The target is the bacterial Co2+/Mg2+ efflux protein ApaG: MVSYVETTNEIEVTVRPVYLDGQSDLMNRRFVFGYFVRIDNNGFEEVQLLRRHWHIRDGNGQTREVEGEGVIGIQPLIGVGEFHEYNSFCVLGSFEGSMHGTYLMERTSGERFKVNIPRFFLTAAAN

The starting design is a minibinder of 69 residues: SITPEELVNIGVYMLAKKKKEYTDKELRKEMWDFIDNAEVPKEVKKEAKEVFEEFFKEIKEYLKEKAKQ

Here is the predicted structure of the unmutated complex.
Amino acid sequence: MVSYVETTNEIEVTVRPVYLDGQSDLMNRRFVFGYFVRIDNNGFEEVQLLRRHWHIRDGNGQTREVEGEGVIGIQPLIGVGEFHEYNSFCVLGSFEGSMHGTYLMERTSGERFKVNIPRFFLTAAAN
Amino acid sequence: SITPEELVNIGVYMLAKKKKEYTDKELRKEMWDFIDNAEVPKEVKKEAKEVFEEFFKEIKEYLKEKAKQ
């Protein structure tokens, strides 16, 4: 499993994509990819994940965006030296694509800043 | 359009990739979180949680088996 990592303002985001062949349907051009996310707070104050914003590129050149409050319907507080993990999935109409985005974080001071989600590539591979 | 059963299967397959055993609390948290975050209609989320809870023991045993591999 390949990992993609990027740090913004001491917040480290790690993403590990996986092709889900058992949940895909090639006849209907439905390619399902899972991705595991880990967010580490390596900074000096607690942060709260307020919103997420994803850019999804399908291999046919089509793009779409997903934006919403928090992750997994919650706005986790991530303490100093702590982390948050979650899983999600993406359905593409072709055998490859990519995703990238941002999280909107808030410090205890009320300061808000964006944390980059590394661009990661999705590729359907025969296993 | 993802069915409730398909959504549960996607979540379980992803947990199986981690090759770890889950306590009842951990498994429920992971699956409910996964379902709640999915980009599917609210009704599908509700039904998926019901499917997951109905097959909770079977899913836990399956993940235990996969952790040994």

The site is a stretch of target strands and neighbouring loops. Binder helix 1 lies across target L20, V32, F36 and F89, while helix 2 and the following loop reach target N87, S88, I72 and V66. All structures here are computed, and all outcomes are predicted from them rather than measured. Each candidate is compared with the parent sequence, meaning the best design so far.

Does binding get worse or better with A67R? Most likely neither, the prediction says. The alanine, in binder helix 3, has no lasting contact with the target. The arginine candidate cannot be placed reliably, and the parent sequence stays.

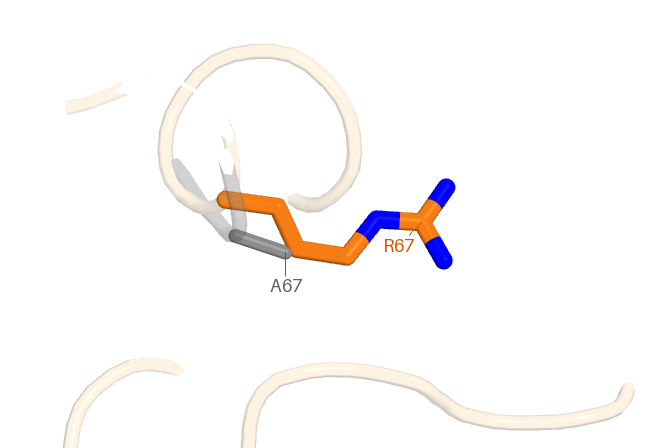
A67R overlaid on the parent's pose, with the old side chain gray and the new one orange; target residues, blue in close-ups, are too distant to appear. Each close-up shows one of several predicted models, with close polar atoms joined by dashes; a bond that most other predictions lack is treated as absent in the text.

In which direction does M14Y push predicted binding? Downward. From helix 1, the methionine nestles against target G34, Y35, F36, N87 and S88. Tyrosine yields no trustworthy complex, perhaps because a rigid ring cannot follow a surface that a flexible chain can.

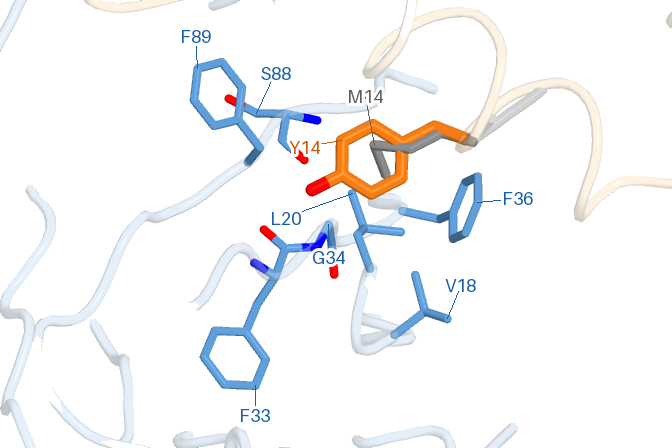
M14Y overlaid on the parent's pose, near target G34, F36, S88 and F89.

With M14T+K17L, is binding tightened or loosened? Loosened, by the look of the model. Both original helix 1 residues touch target F36, and the candidate's placement is uncertain. Threonine may be too short to cover methionine's patch, though the leucine could share the blame.

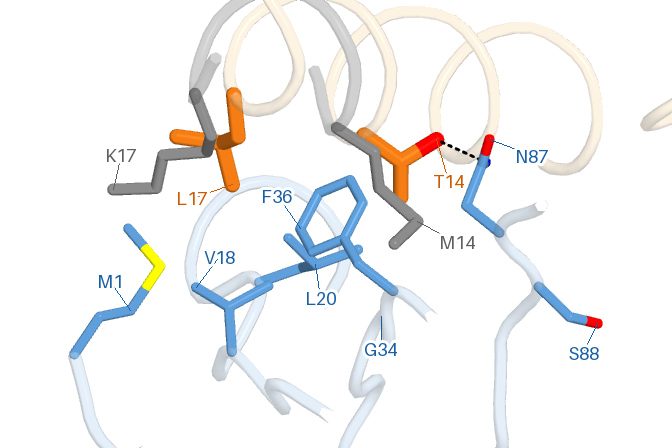
M14T+K17L with target V18, L20, G34, F36 and N87.

What is your call on D36E+E39D: keep, cut, or indifferent? Indifferent; predicted binding is flat, so the parent stays. Position 36 in helix 2 grazes target I72 either way. Loop residue 39 goes from resting on target V66 to skimming it and R64, and both mutations preserve the negative charge.

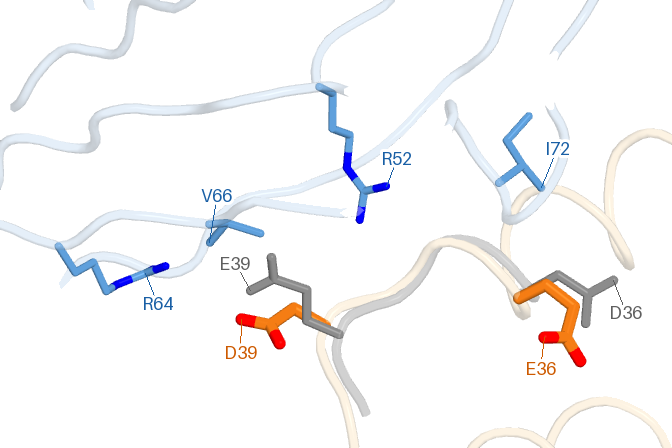
D36E+E39D with target R52, R64, V66 and I72.

Would you expect F34R to bind less or more avidly than the parent sequence? Less avidly, as modelled. The helix 2 phenylalanine lies against target N87, S88 and F89. Arginine gives no dependable arrangement, and its charged tip is plausibly a poor substitute for a ring there.

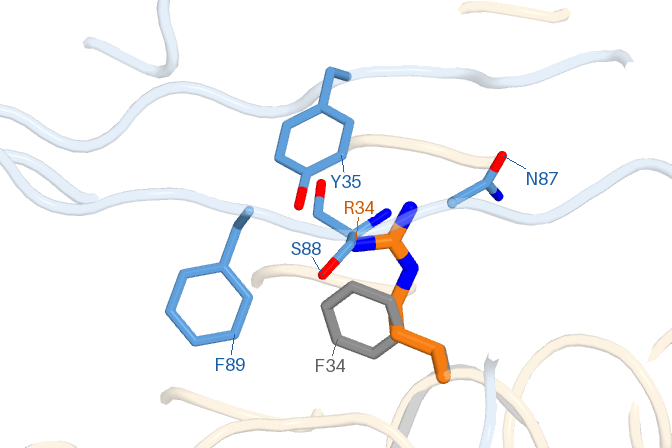
F34R overlaid on the parent's pose, near target Y35, N87, S88 and F89.

Can you tell me whether Y13A makes binding worse or better? Far better, by prediction, and it becomes the parent sequence. The helix 1 tyrosine leans on target L20, whereas alanine only brushes L20 and Q23. Binder K18 also loses its hydrogen bond to target N87. Lost contacts do not explain a gain, but the bulky ring may have kept the helix from settling.

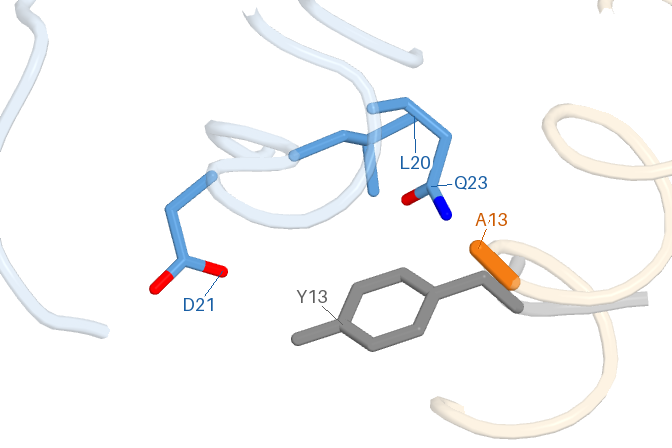
Y13A with target L20, D21 and Q23.

Which way does L15Y+D36W move binding? Downward, in the calculation. Position 15 in helix 1 turns a glancing contact with target N87 into a hydrogen bond, but the helix 2 tryptophan merely skims target V71 and I72. Binder N37 also slips off target I72. A large ring left mostly unburied may cost more than the new bond returns.

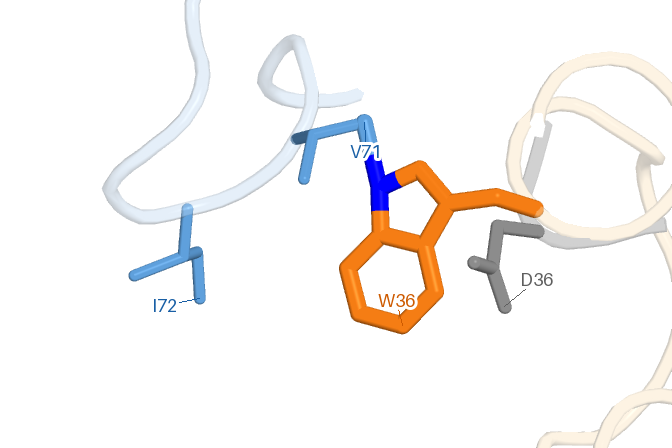
D36W with target V71 and I72.

Does K17Y+N37D tighten or loosen binding? Seemingly neither, as computed, and the pair is set aside. In helix 1, lysine touches target V18, while tyrosine adds M1 and F36. In helix 2, residue 37 exchanges target I72 for V71 and gains a salt bridge and a backbone hydrogen bond to target R52. The richer contacts leave the flat result unexplained.

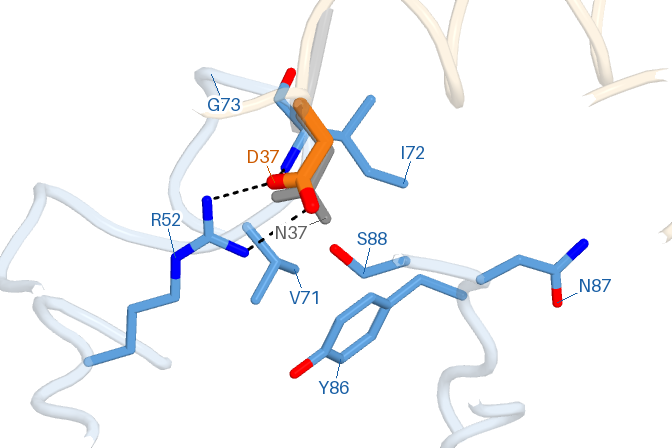
N37D with target R52, V71, I72 and S88.

How would you call E39F: keep, cut, or indifferent? Cut; predicted binding worsens sharply. The loop glutamate rests on target V66, but the phenylalanine candidate has no reliable placement, so its contacts cannot tell us why.

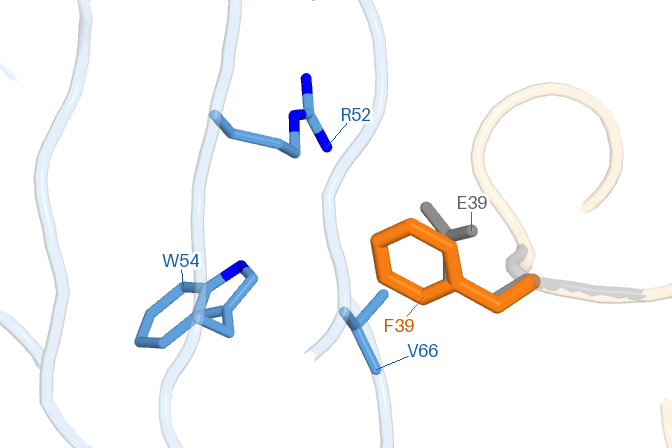
E39F overlaid on the parent's pose, near target R52, W54 and V66.

May I ask whether E6Y+F34Q binds less or more avidly than the parent sequence? Much less avidly, the model suggests. In helix 1, residue 6 trades its salt bridge with target R30 for packing and hydrogen bonds with Q23 and R30. Glutamine at 34 retains target N87 but loses S88 and F89, and binder N37 leaves target I72. Losing the charge pair, the ring at 34, or both could be responsible.

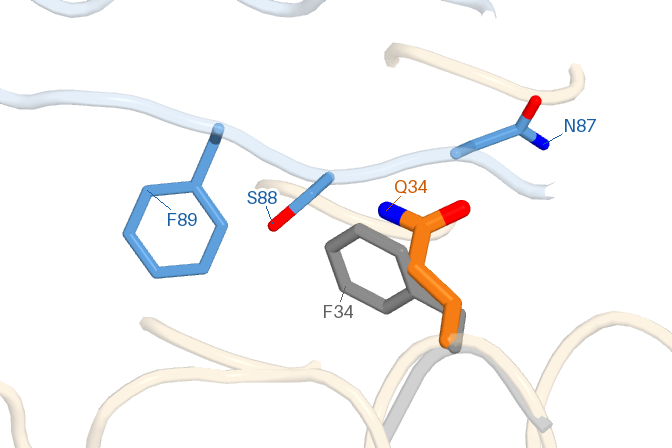
F34Q with target N87, S88 and F89.

Is binding worse or better with E39F+K57D? Better, most likely, and on that prediction both enter the parent sequence. Where glutamate meets only target V66, the loop phenylalanine spreads over R52, W54, V66, G68 and I72, a largely nonpolar patch suited to a ring. Binder N37 gains a backbone hydrogen bond to target R52.

Recall that E39F alone fares far worse on the same parent. The difference is K57D, in helix 3, where neither residue holds on to the target. It may act through overall charge or the binder's fold, but it is never tried alone.

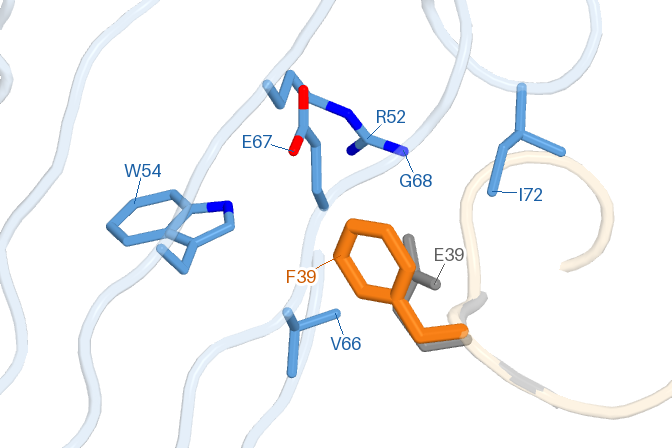
E39F with target R52, W54, V66, G68 and I72.

In which direction does L7W+K17Q push binding? Steeply downward, by prediction. Both sit in helix 1: residue 7 lies on target F89 before and after, and residue 17 stays at the fringe near target L20. Binder N37 even gains a hydrogen bond to target R52. The contacts offer no clear cause, although tryptophan might crowd a space that fits leucine.

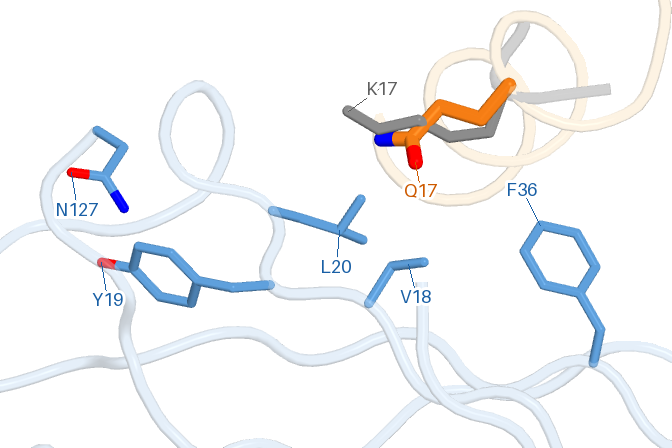
K17Q with target V18, Y19, L20 and F36.

With L15H+D36V, is the hold on the target tightened or loosened? Greatly loosened, as modelled. Binder L15 in helix 1 only grazes target N87, as binder D36 in helix 2 does target I72 and G73. No credible complex emerges for the candidate, and such faint original contacts do not account for the drop.

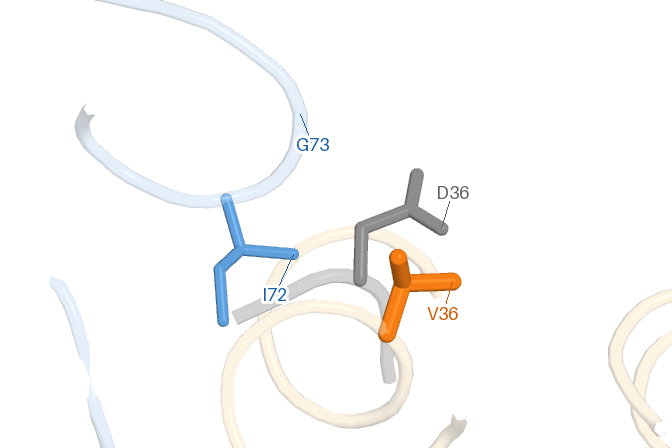
D36V overlaid on the parent's pose, near target I72 and G73.

Keep, cut, or indifferent on F34L+N37Y? Cut; computed binding worsens. Tyrosine at 37 keeps the backbone hydrogen bond to target R52, lies against R52, I74 and Y86, and hydrogen-bonds to H84. Binder E30 and D36 gain contacts with target N87 and I74, respectively. Yet leucine at 34, also in helix 2, gives up target S88 and F89, which may outweigh all those additions.

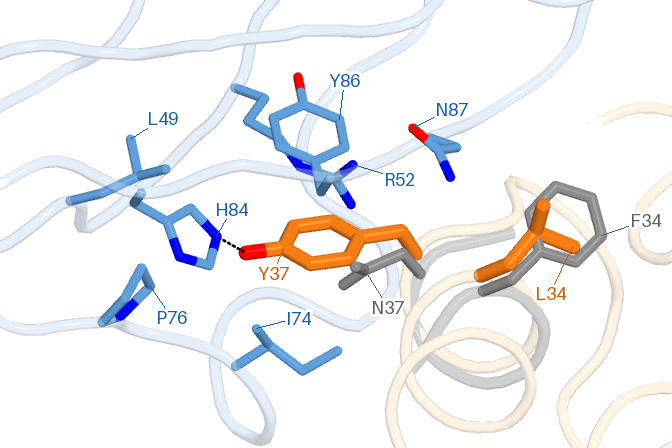
F34L+N37Y with target R52, I74, H84, Y86 and N87.

Does K18S+F34Q bind less or more avidly than the parent sequence? Far less avidly, according to the prediction. Serine in helix 1 loses the contact that lysine's long chain makes with target F36, and glutamine at 34 again keeps only target N87. Uncovering parts of both target rings, F36 and F89, is a likely cost.

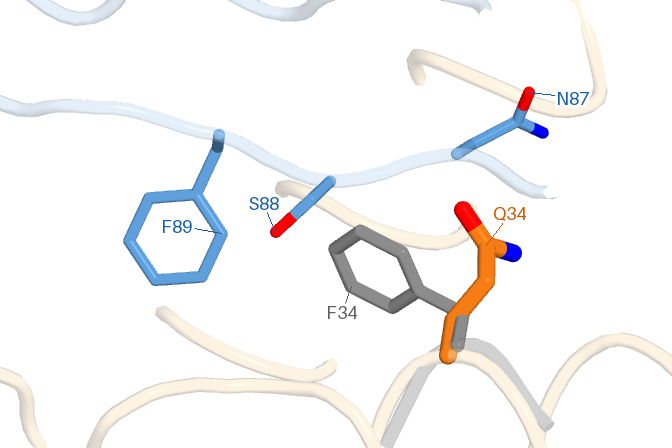
F34Q with target N87, S88 and F89.

Can you say whether binding gets worse or better with I10W+F34S? Much worse, the model indicates. Binder I10 in helix 1 fits among target Q23, V32 and F89, and binder F34 also meets F89. The candidate cannot be positioned with confidence; tryptophan may overfill one space while serine leaves the other empty.

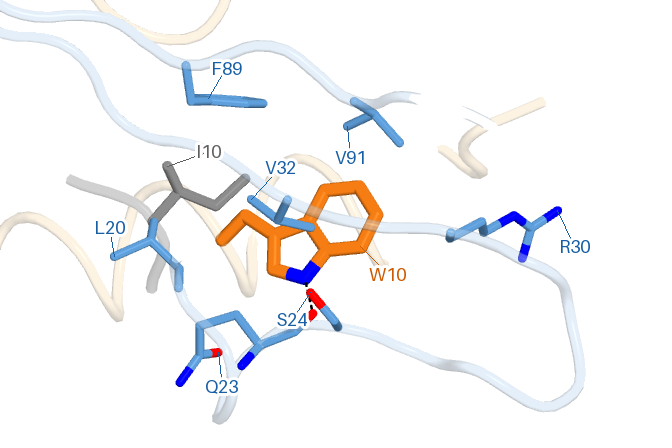
I10W overlaid on the parent's pose, near target Q23, V32, F89 and V91.

Where does E6D+K17Y push predicted binding? Upward, and both helix 1 mutations join the parent sequence. Aspartate preserves the salt bridge to target R30. Lysine at 17 only skirts target Y19, L20, F36 and N127, whereas tyrosine settles on the nonpolar M1, V18 and F36. That ring is a tempting explanation, but the mutations come together, and K17Y+N37D is neutral on an earlier parent.

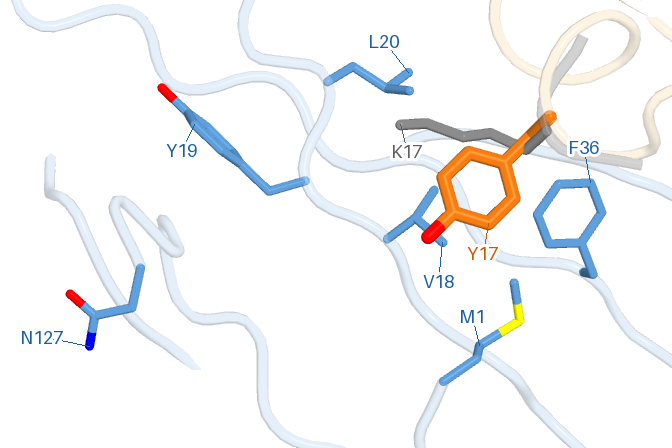
K17Y with target M1, V18, L20 and F36.

Is binding tightened or loosened by W32N? Seemingly neither, in the model, so the parent keeps its tryptophan. Neither side chain at this helix 2 position steadily engages the target, which fits the unchanged result.

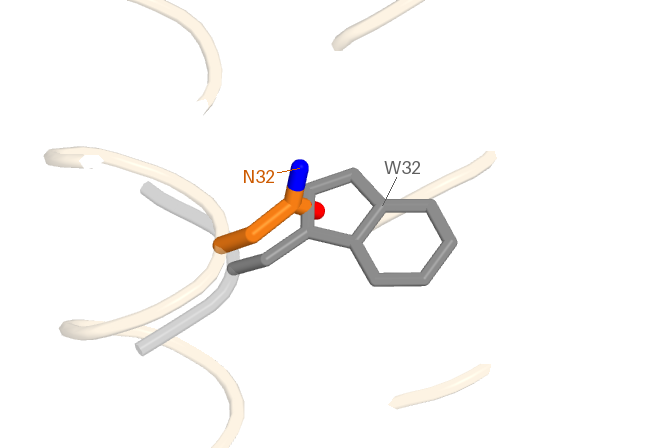
W32N, with no target residue near enough to draw.

What call would you make on F55K: keep, cut, or indifferent? Keep; predicted binding improves. This helix 3 position has no stable target contact before or after, so the interface does not explain the gain. An indirect effect on helix packing or charge is possible.

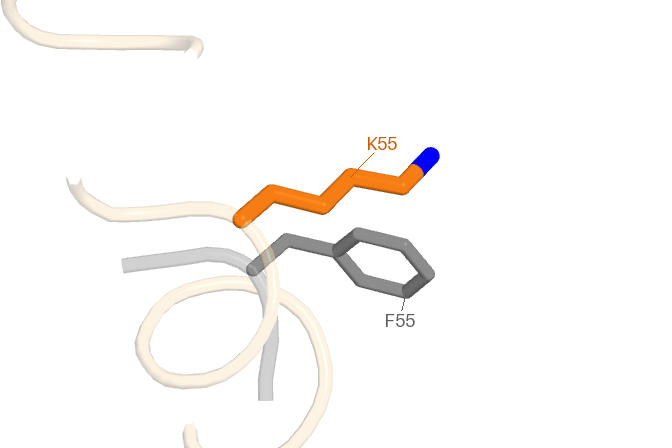
F55K, with no target residue near enough to draw.

The best design overall carries E6D+Y13A+K17Y+E39F+F55K+K57D and is predicted to bind far better than the start: SITPEDLVNIGVAMLAYKKKEYTDKELRKEMWDFIDNAFVPKEVKKEAKEVFEEKFDEIKEYLKEKAKQ

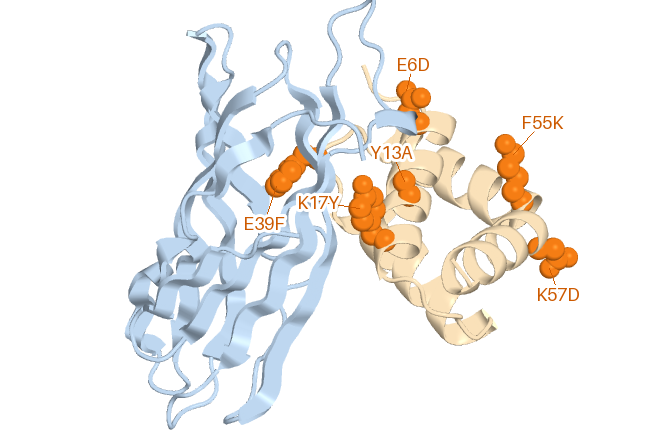
The final complex, with the target pale blue, the binder pale orange and side chains that differ from the start as orange spheres.

So what does ApaG want from a binder? The predictions favor nonpolar cover for its F89 and F36. Binder I2, L7, I10 and F34 gather around the first, while binder M14, Y17 and K18 lie against the second. They favor flexible methionine at 14 and phenylalanine at 34, since every candidate replacing either ranks lower. At binder position 13, small alanine is strongly preferred to tyrosine.

Around that core, the favored design has an acidic residue at 6 facing target R30 and an asparagine at 37 hydrogen-bonding to target R52 and N87. Its phenylalanine at 39 lies on target R52, W54 and V66, but comes out ahead only alongside K57D. Away from the interface, lysine is preferred to phenylalanine at binder position 55.

The predictions argue against giving up the ring at 34 and, more tentatively because the mutations come in pairs, against tryptophan at 7 or 10, shortening 18, or replacing 15 while making 36 hydrophobic. Extra hydrogen bonds do not rescue the candidates that lose packing on target F89.